A proline, its side chain looped back onto its own backbone, sits in a helix on the surface of D-xylose 1-dehydrogenase from Pseudomonadota, the target here. Around it lie greasy and charged residues, and the binder being fitted to them is a nanobody. Every structure and binding effect below is computed from modelled interfaces, not measured.

Target sequence: MPQAAYATYPSLNGRTVFITGGASGIGATFVDTFHAQGCKVAFVDLDEAAGQALAAKLGAATAWFRRCDVTDADALQAAIKDAAAALGPITVLINNVANDTRQVAAEVTPEAWRKGLAVNLDPTFIASTTVYPIMKAAGGGAIVNLSSINSILTPGELPTYSAAKGAIDSLSKSLARAWGVDHIRVNALSPGWVITPRQLELWLTPEAEADWEKLTALKDRIMPDDIARAALFLAADDSRMMTGQNMIVDAGRT

Starting nanobody: QVQLVESGGGLVQAGGSLRLSCAASGRGLRVYGAGWFRQAPGKEREFVAVVMWGTGETDYAHSVKGRFTISRDNAKNTVYLQMNSLKPEDTAVYYCAVAARLGGGRIRPYWGQGTQVTVSS

In silico complex, binder last:
């Protein structure tokens, strides 16, 4: 196949984007990708060194970073408001923080369950409701909520994570219906198995490649770039009539 | 078609340093990530380090963290492994691997031939 040339989205130029979990993995790719489209990018993460390095690379005029634990609702709300003060009104929100630590379902305590929801679900709602008055005053916006194909596949070793991602799918539709009148679109984005450094470590064996080929229609691996390009489309005016949907990027896994 | 050229191996005394390199080439090659693996005599091949091409994000085996550094040069499609404070247990054949696409094909792993690293006490 020929070398791919990827779309640019003029409607994103100059917009302020807020991204949770932006210092590593798919989140760091979102930061780079939106910035490359001419966005001003604000992001939070627990990894202060990685976040500071990424913001420095992009430049202080168009990048803003704060170390923030998204399970601290007050800190997350303050970071969103301060980012808007620094970079202008946030009109794109990417809710990306997640933790898919494997569990034995019968052994998950009520406390572990609540902590899983506090990481995987609550920040999506808190960030969305915090940005809502900003987007309303700006005349609209787009919210992209990272879900997972595990909200559909529902593997037994991920009960808390899968529940949270199912809730994100439903919440996205609910907020889309509540906020459509204010020209705010809300969509879920569900990646399949995306290659990270840890998963690249596993994938660089012959056994892992054979397993992937059995489970997908497209035999190529999903890279963070593939997810970021879908997020660009969901944020851009090109998707102006798309809200309350779940866009799945999983190589045909589901 | 995809060629991986490893270099930098050799014999070194414990406490010494070596730098491995692996240059990947091929018409229309696009690299997405790279790593180093090693295999000591009588043992299974084990992970050493990996780097993502786009973000530069890395991961390391626990046994080498703090002593080894993986890096890459995107323009040259080259991955490096700086190995410091070498120990006799680091003795192995070191293999580079890249996750890459050739032309319009799918992304898949490609492996080098290996380079011997020997650490004497």
């Amino acid at each position: 196949m020929p070398q791919a040339a990827y779309a640019t989205y003029p409607s994103l130029n100059g917009r302020t984007v807020f991204i949770t979990g932006g210092a590593s993995g798919i989140g760091a790719t979102f930061v780079d990708t939106f910035h490359a489209q001419g966005c001003k990018v604000a992001f939070v993460d627990l990894d202060e060194a990685a976040g500071q390095a990424l913001a420095a690379k992009l430049g202080a005029a168009t990048a803003w970073f704060r170390r923030c634990d998204v399970t601290d609702a007050d800190a997350l709300q303050a970071a969103i408001k301060d980012a808007a003060a620094a970079l202008g009104p946030i009109t794109v929100l990417i809710n990306n923080v997640a933790n898919d630590t494997r569990q034995v379902a019968a052994e998950v305590t009520p406390e572990a369950w609540r902590k899983g929801l506090a990481v995987n679900l609550d920040p999506t709602f808190i960030a969305s409701t915090t940005v809502y008055p900003i987007m309303k005053a700006a005349g609209g916006g787009a919210i992209v909520n990272l879900s997972s194909i595990n909200s559909i596949l529902t593997p037994g070793e991920l009960p808390t994570y899968s529940a949270a991602k199912g809730a994100i799918d439903s919440l996205s539709k609910s907020l889309a219906r509540a906020w459509g009148v204010d020209h705010i679109r809300v969509n879920a984005l569900s990646p399949g198995w995306v290659i990270t450094p840890r998963q690249l470590e596993l994938w660089l064996t012959p056994e892992a490649e054979a397993d992937w080929e059995k489970l997908t229609a497209l035999k190529d691996r999903i890279m963070p770039d593939d997810i970021a390009r879908a997020a660009l489309f969901l944020a851009a005016d090109d998707s102006r009539m798309m809200t309350g949907q779940n866009m799945i990027v999983d190589a045909g896994r589901t | 078609q995809v060629q991986l050229v490893e270099s930098g191996g050799g014999l070194v005394q414990a406490g010494g340093s070596l730098r491995l390199s692996c240059a990947a080439s091929g018409r229309g090659l696009r690299v997405y990530g790279a790593g180093w693996f090693r295999q000591a005599p009588g043992k299974e091949r084990e992970f050493v380090a990996v780097v993502m091409w786009g973000t530069g994000e890395t991961d390391y085996a626990h046994s080498v963290k703090g002593r080894f550094t993986i890096s890459r040069d995107n323009a040259k499609n080259t991955v490096y492994l700086q190995m410091n404070s070498l120990k006799p247990e680091d003795t192995a054949v070191y293999y580079c691997a890249v996750a890459a696409r050739l032309g319009g094909g799918r992304i898949r792993p490609y492996w080098g031939q290996g380079t011997q690293v020997t650490v004497s006490s």

Numbering runs sequentially along each chain, with no antibody scheme. Substitutions are always in the binder, and each trial is compared with the baseline, the best design so far.

The first trial is p.Ala99Leu in CDR3. The starting design has no reliable docked position, so the alanine has no contacts to assign. Basically, p.Ala99Leu pushes predicted binding upward, and it enters the baseline. The leucine rests against the target's Ile195, Leu200 and Leu204, probably reaching a hydrophobic patch that a methyl group cannot.

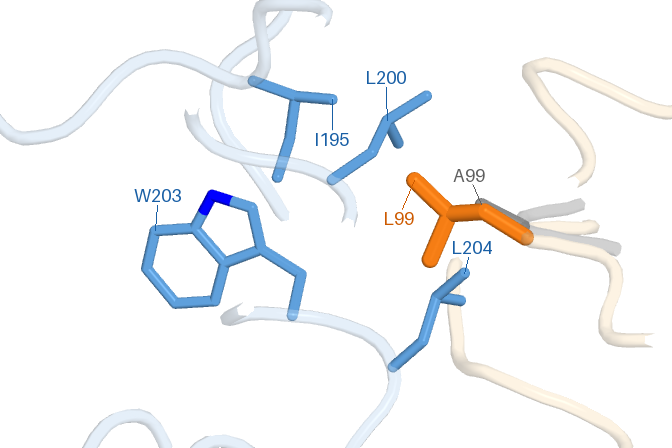
Close-up of p.Ala99Leu by Ile195, Leu200, Trp203 and Leu204, with the old side chain gray, the new one orange and target residues blue. Each close-up shows one of several predicted models, with close polar atoms joined by dashes; only those that persist from model to model count as bonds in the text.

Next, p.Leu99Trp replaces the leucine lying on those three aliphatic residues. The change hurts predicted binding badly. The model no longer settles on a pose, perhaps because a rigid indole is too large for the space.

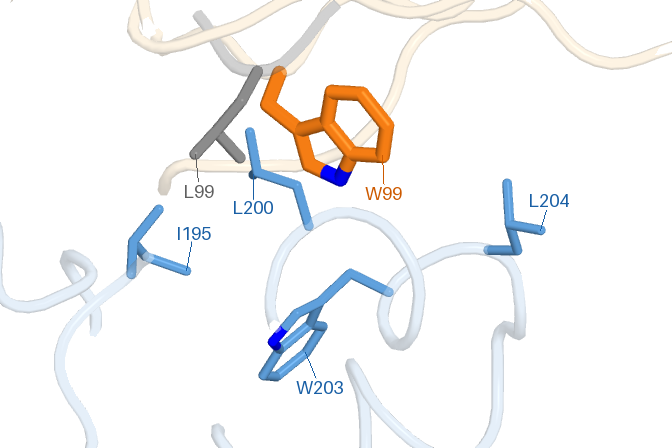
The p.Leu99Trp substitution near the target's Ile195, Leu200, Trp203 and Leu204.

Also in CDR3, p.Arg101Phe replaces an arginine that forms a salt bridge with the target's Asp220. The binder with it is expected to bind less avidly than the baseline. Docking becomes uncertain, plausibly because phenylalanine offers the carboxylate neither charge nor hydrogen bonds.

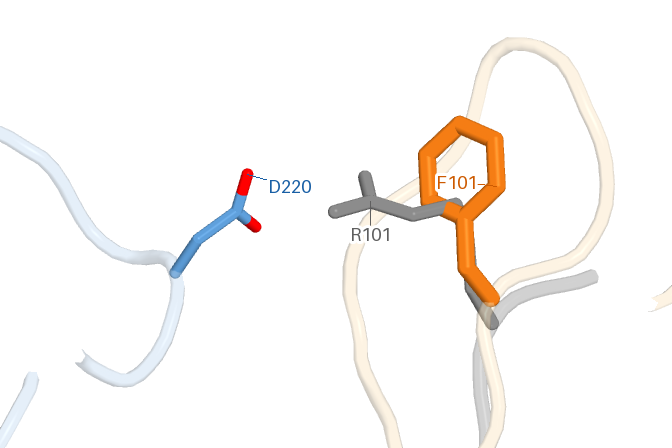
The p.Arg101Phe substitution beside the target's Asp220.

Then comes p.Val50His+p.Arg101Tyr. Val50, in CDR2, touches the target's Pro197 and Leu200, while Arg101 pairs with Asp220. This yields a binder predicted to grip much less firmly, with no dependable pose. A polar ring on a greasy surface and a missing salt bridge could both be costly, but this trial cannot separate them.

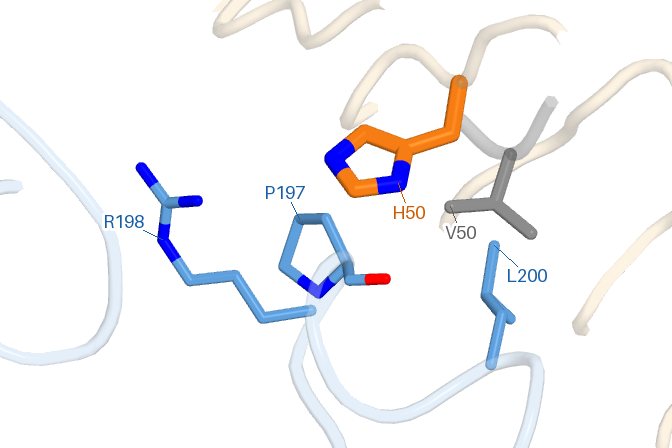
The p.Val50His substitution with the target's Pro197, Arg198 and Leu200.

In p.Arg106Trp+p.Pro109Ala, both in CDR3, the outgoing arginine bridges to the target's Glu209 and Glu213 and leans on Lys219 and Asp220, and the proline touches Leu204. Flag on this pair: predicted affinity gain, so both are carried forward. Trp106 keeps the Lys219 and Asp220 contacts without the salt bridges, and Ala109 still meets Leu204. The binder's Leu99 loses Leu204, and its Trp111 loses a hydrogen bond to that residue's backbone. These losses do not explain a gain. The indole may suit the lysine's long chain, or alanine may relax the loop, but neither is tested alone.

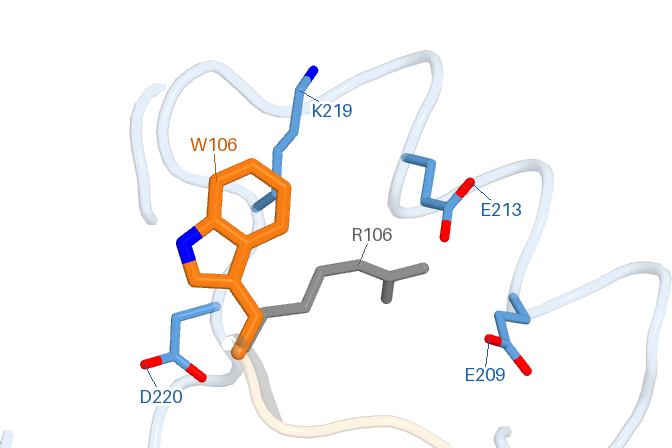
The p.Arg106Trp substitution among the target's Glu209, Glu213, Lys219 and Asp220.

With p.Arg108Gly, CDR3 gives up an arginine paired with the target's Glu213. Swapped into the baseline, the change severely impairs modelled binding, and no clear pose remains. Glycine removes the positive charge and adds backbone freedom, either of which could unsettle the loop.

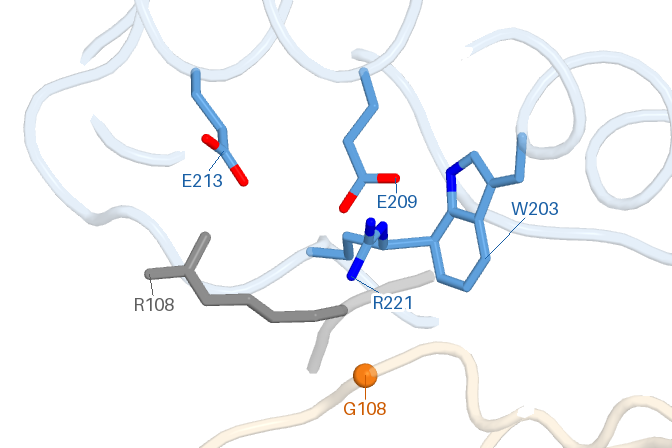
The p.Arg108Gly substitution near the target's Trp203, Glu209, Glu213 and Arg221.

The p.Arg101Phe substitution returns on the updated baseline, where the arginine still pairs with the target's Asp220. Basically, it pushes predicted binding sharply downward. The pose is again unresolved, which suggests that this charge pair matters in both backgrounds.

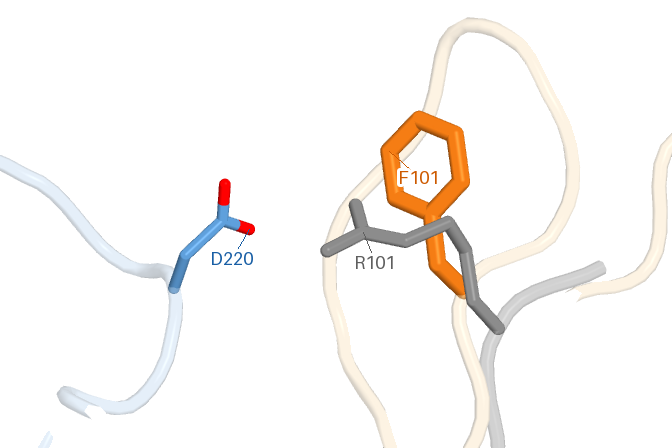
The p.Arg101Phe substitution in this baseline, beside the target's Asp220.

Over in CDR2, p.Asp59Leu replaces an aspartate sitting close to the target's Glu201, another negative charge. The change helps predicted binding and joins the baseline. Leucine nestles against Pro197 and Glu201, although the binder's Met52 lets go of Thr196 and Leu200. The likely benefit is relief from repulsion, along with some nonpolar contact on the proline ring.

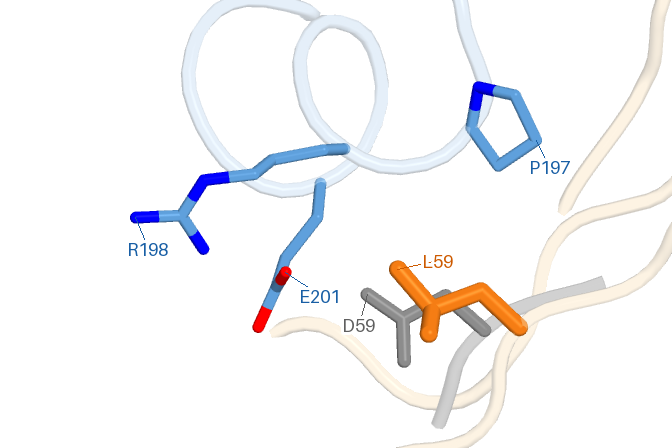
The p.Asp59Leu substitution facing the target's Pro197, Arg198 and Glu201.

The next trial is p.Leu59Phe+p.Gly104Phe. Leu59 touches the target's Pro197 and Glu201, while Gly104 in CDR3 has no lasting contact. The binder with this pair should, by prediction, bind less avidly than the baseline. Phe59 keeps both partners and adds Arg198, and Phe104 finds no stable partner. Contacts do not account for the drop, though the ring at 59 may fit awkwardly or the loop may need its glycine.

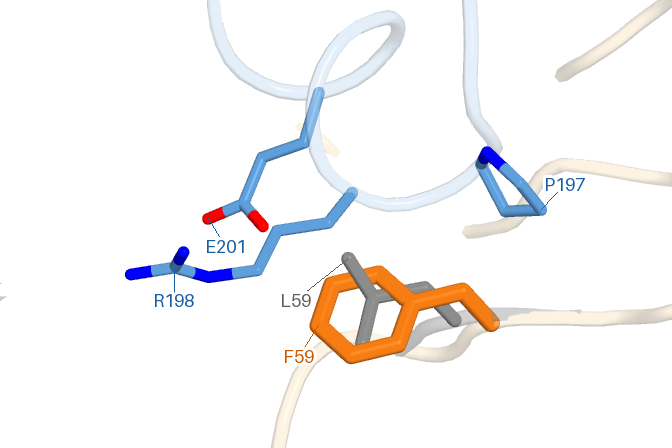
The p.Leu59Phe substitution facing the target's Pro197, Arg198 and Glu201.

For p.Leu99Pro, the outgoing leucine by now touches only the target's Ile195. The substitution yields a binder modelled to grip less firmly. Proline meets Leu200 instead, and the binder's Met52 regains Thr196 and Leu200. Presumably the short ring misses Ile195 or constrains the backbone unhelpfully. Given the alanine and tryptophan results, this position seems to favor medium size.

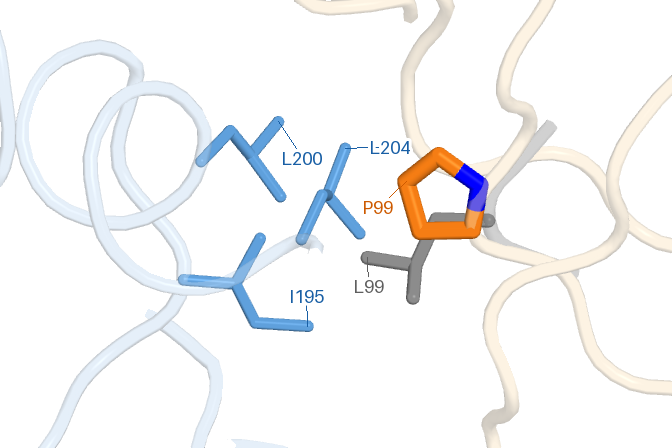
The p.Leu99Pro substitution near the target's Ile195, Leu200 and Leu204.

Then p.Arg108Lys swaps an arginine that, in this comparison, only grazes the target's Glu209 and Glu213. Flag on p.Arg108Lys: predicted no-op for affinity, so arginine stays. Lysine brushes the same two glutamates. Set beside the glycine result, this suggests that a long, positive side chain matters more here than exact geometry.

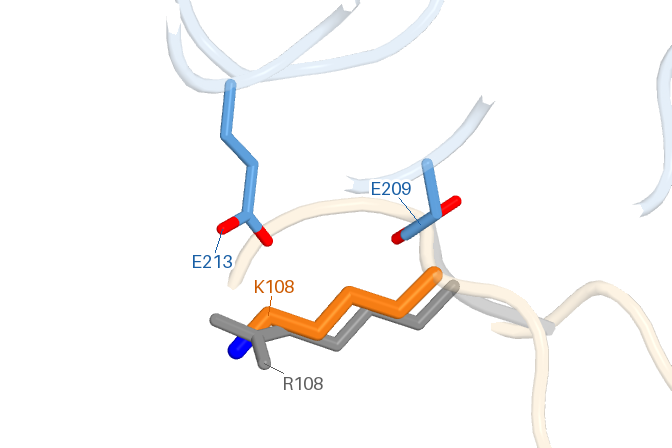
The p.Arg108Lys substitution beside the target's Glu209 and Glu213.

In CDR1, p.Gly33Ala adds a methyl group where glycine makes no consistent contact with the target. Swapped into the baseline, it boosts computed binding and is kept. Ala33 just reaches the target's Leu200, while the binder's Ala109 loses Leu204. So faint a touch hardly explains the gain, and alanine may instead steady the backbone.

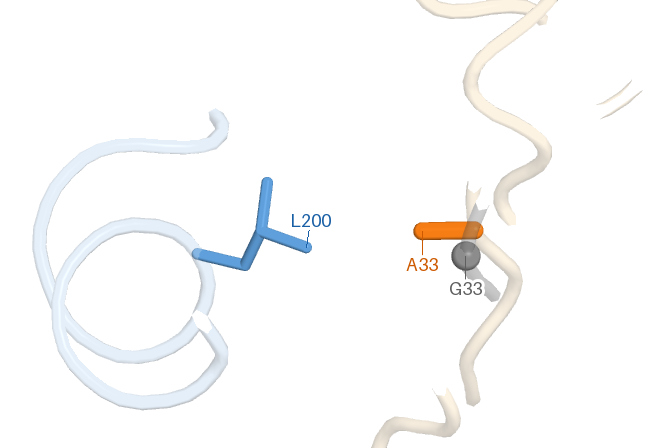
The p.Gly33Ala substitution near the target's Leu200.

Back in CDR3, p.Ile107Trp replaces a residue that lies against the target's Asp220, Arg221 and Met223 and hydrogen-bonds to Asp220 through its backbone. Basically, p.Ile107Trp pushes predicted binding far downward. Tryptophan keeps all those contacts, but its neighbors rearrange. The binder's Arg101 loses the Asp220 salt bridge, Ala109 loses a backbone hydrogen bond to Glu209, Met52 trades Ile195 for Leu200, and Tyr32 picks up Ile195. The extra bulk probably displaces the loop from its polar anchors.

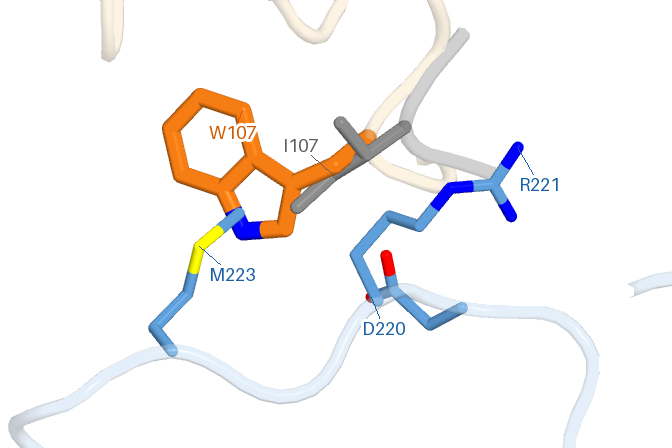
The p.Ile107Trp substitution against the target's Asp220, Arg221 and Met223.

In CDR2, p.Met52Ile replaces a methionine resting on the target's Ile195 and Pro197. The change hurts predicted binding. Isoleucine keeps Pro197 but touches Thr196 in place of Ile195. A shorter, branched chain probably cannot follow this surface as flexible methionine does.

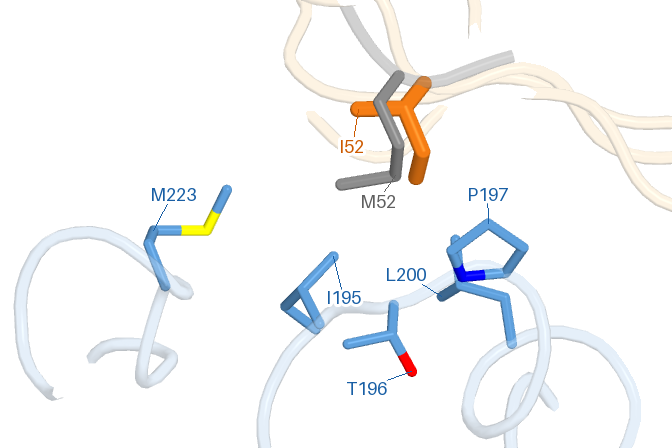
The p.Met52Ile substitution with the target's Ile195, Thr196, Pro197, Leu200 and Met223.

With p.Tyr32Ala+p.Val50Asn, the CDR1 tyrosine being replaced lies on the target's Met223, and the valine on Pro197 and Leu200. The binder with both is expected to bind less avidly than the baseline. Ala32 scarcely reaches Met223, while Asn50 still touches Pro197 and hydrogen-bonds to its backbone but loses Leu200. Elsewhere, the binder's Met52 gains Thr196 and Ala109 gains Leu204. Lost hydrophobic coverage may outweigh these additions, though the cost cannot be assigned to either substitution.

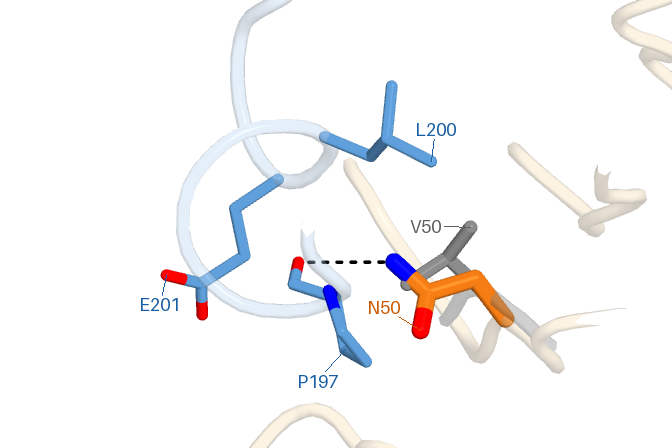
The p.Val50Asn substitution near the target's Pro197, Leu200 and Glu201.

In p.Leu59Phe+p.Arg108Lys, the leucine starts against the target's Pro197 and Glu201, and the arginine is modelled in a salt bridge with Glu213. The pair yields a binder predicted to grip far less firmly. Phe59 keeps the leucine's partners, while Lys108 only skims Glu209. Lysine alone was neutral earlier and Phe59 appears in two weaker designs, which casts suspicion on the ring. Still, Phe59 is never tested alone, and the lost bridge may matter in this baseline.

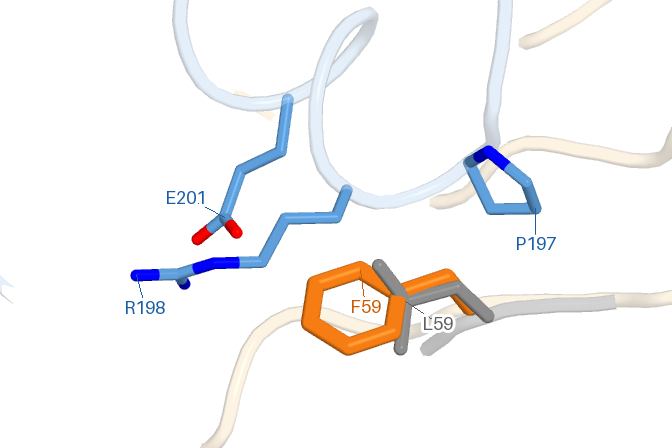
The p.Leu59Phe substitution from this pair, by the target's Pro197, Arg198 and Glu201.

The best design overall is p.Gly33Ala+p.Asp59Leu+p.Ala99Leu+p.Arg106Trp+p.Pro109Ala. It is predicted to bind far better than the start, with moderate confidence in the modelled interface.

Final nanobody: QVQLVESGGGLVQAGGSLRLSCAASGRGLRVYAAGWFRQAPGKEREFVAVVMWGTGETLYAHSVKGRFTISRDNAKNTVYLQMNSLKPEDTAVYYCAVLARLGGGWIRAYWGQGTQVTVSS

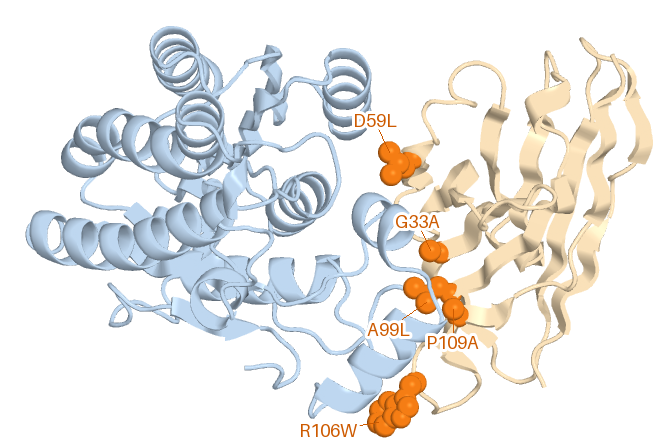
The whole final complex, with the target pale blue, the binder pale orange and side chains that differ from the start as orange spheres.

So what does this target want? On its Ile195, Pro197 and Leu200 patch, the predictions favor moderately sized nonpolar side chains: the binder's Leu99, Met52 and Val50, with Leu59 uncharged beside the target's Glu201 and a small Ala33 nearby. The binder's framework residues Phe37 and Trp111 cover Leu204, Phe47 meets Glu201, and Glu57 in CDR2 reaches Ser24, Gly25 and Pro197, though none of these four is varied.

Toward the target's acidic residues, the predictions favor positive charge, with Arg101 for Asp220 and Arg108 for Glu213, where lysine passes in one background. The binder's Ile107 and Ala109 add backbone hydrogen bonds to Asp220 and Glu209, Trp106 covers Lys219 and Asp220, and Tyr32 covers Met223. The models argue against tryptophan at 99 or 107, proline at 99, isoleucine at 52, aspartate at 59, and losing the charge at 101 or 108. Polar residues at 50 and phenylalanine at 59 also look unfavorable, but that evidence comes only from paired substitutions.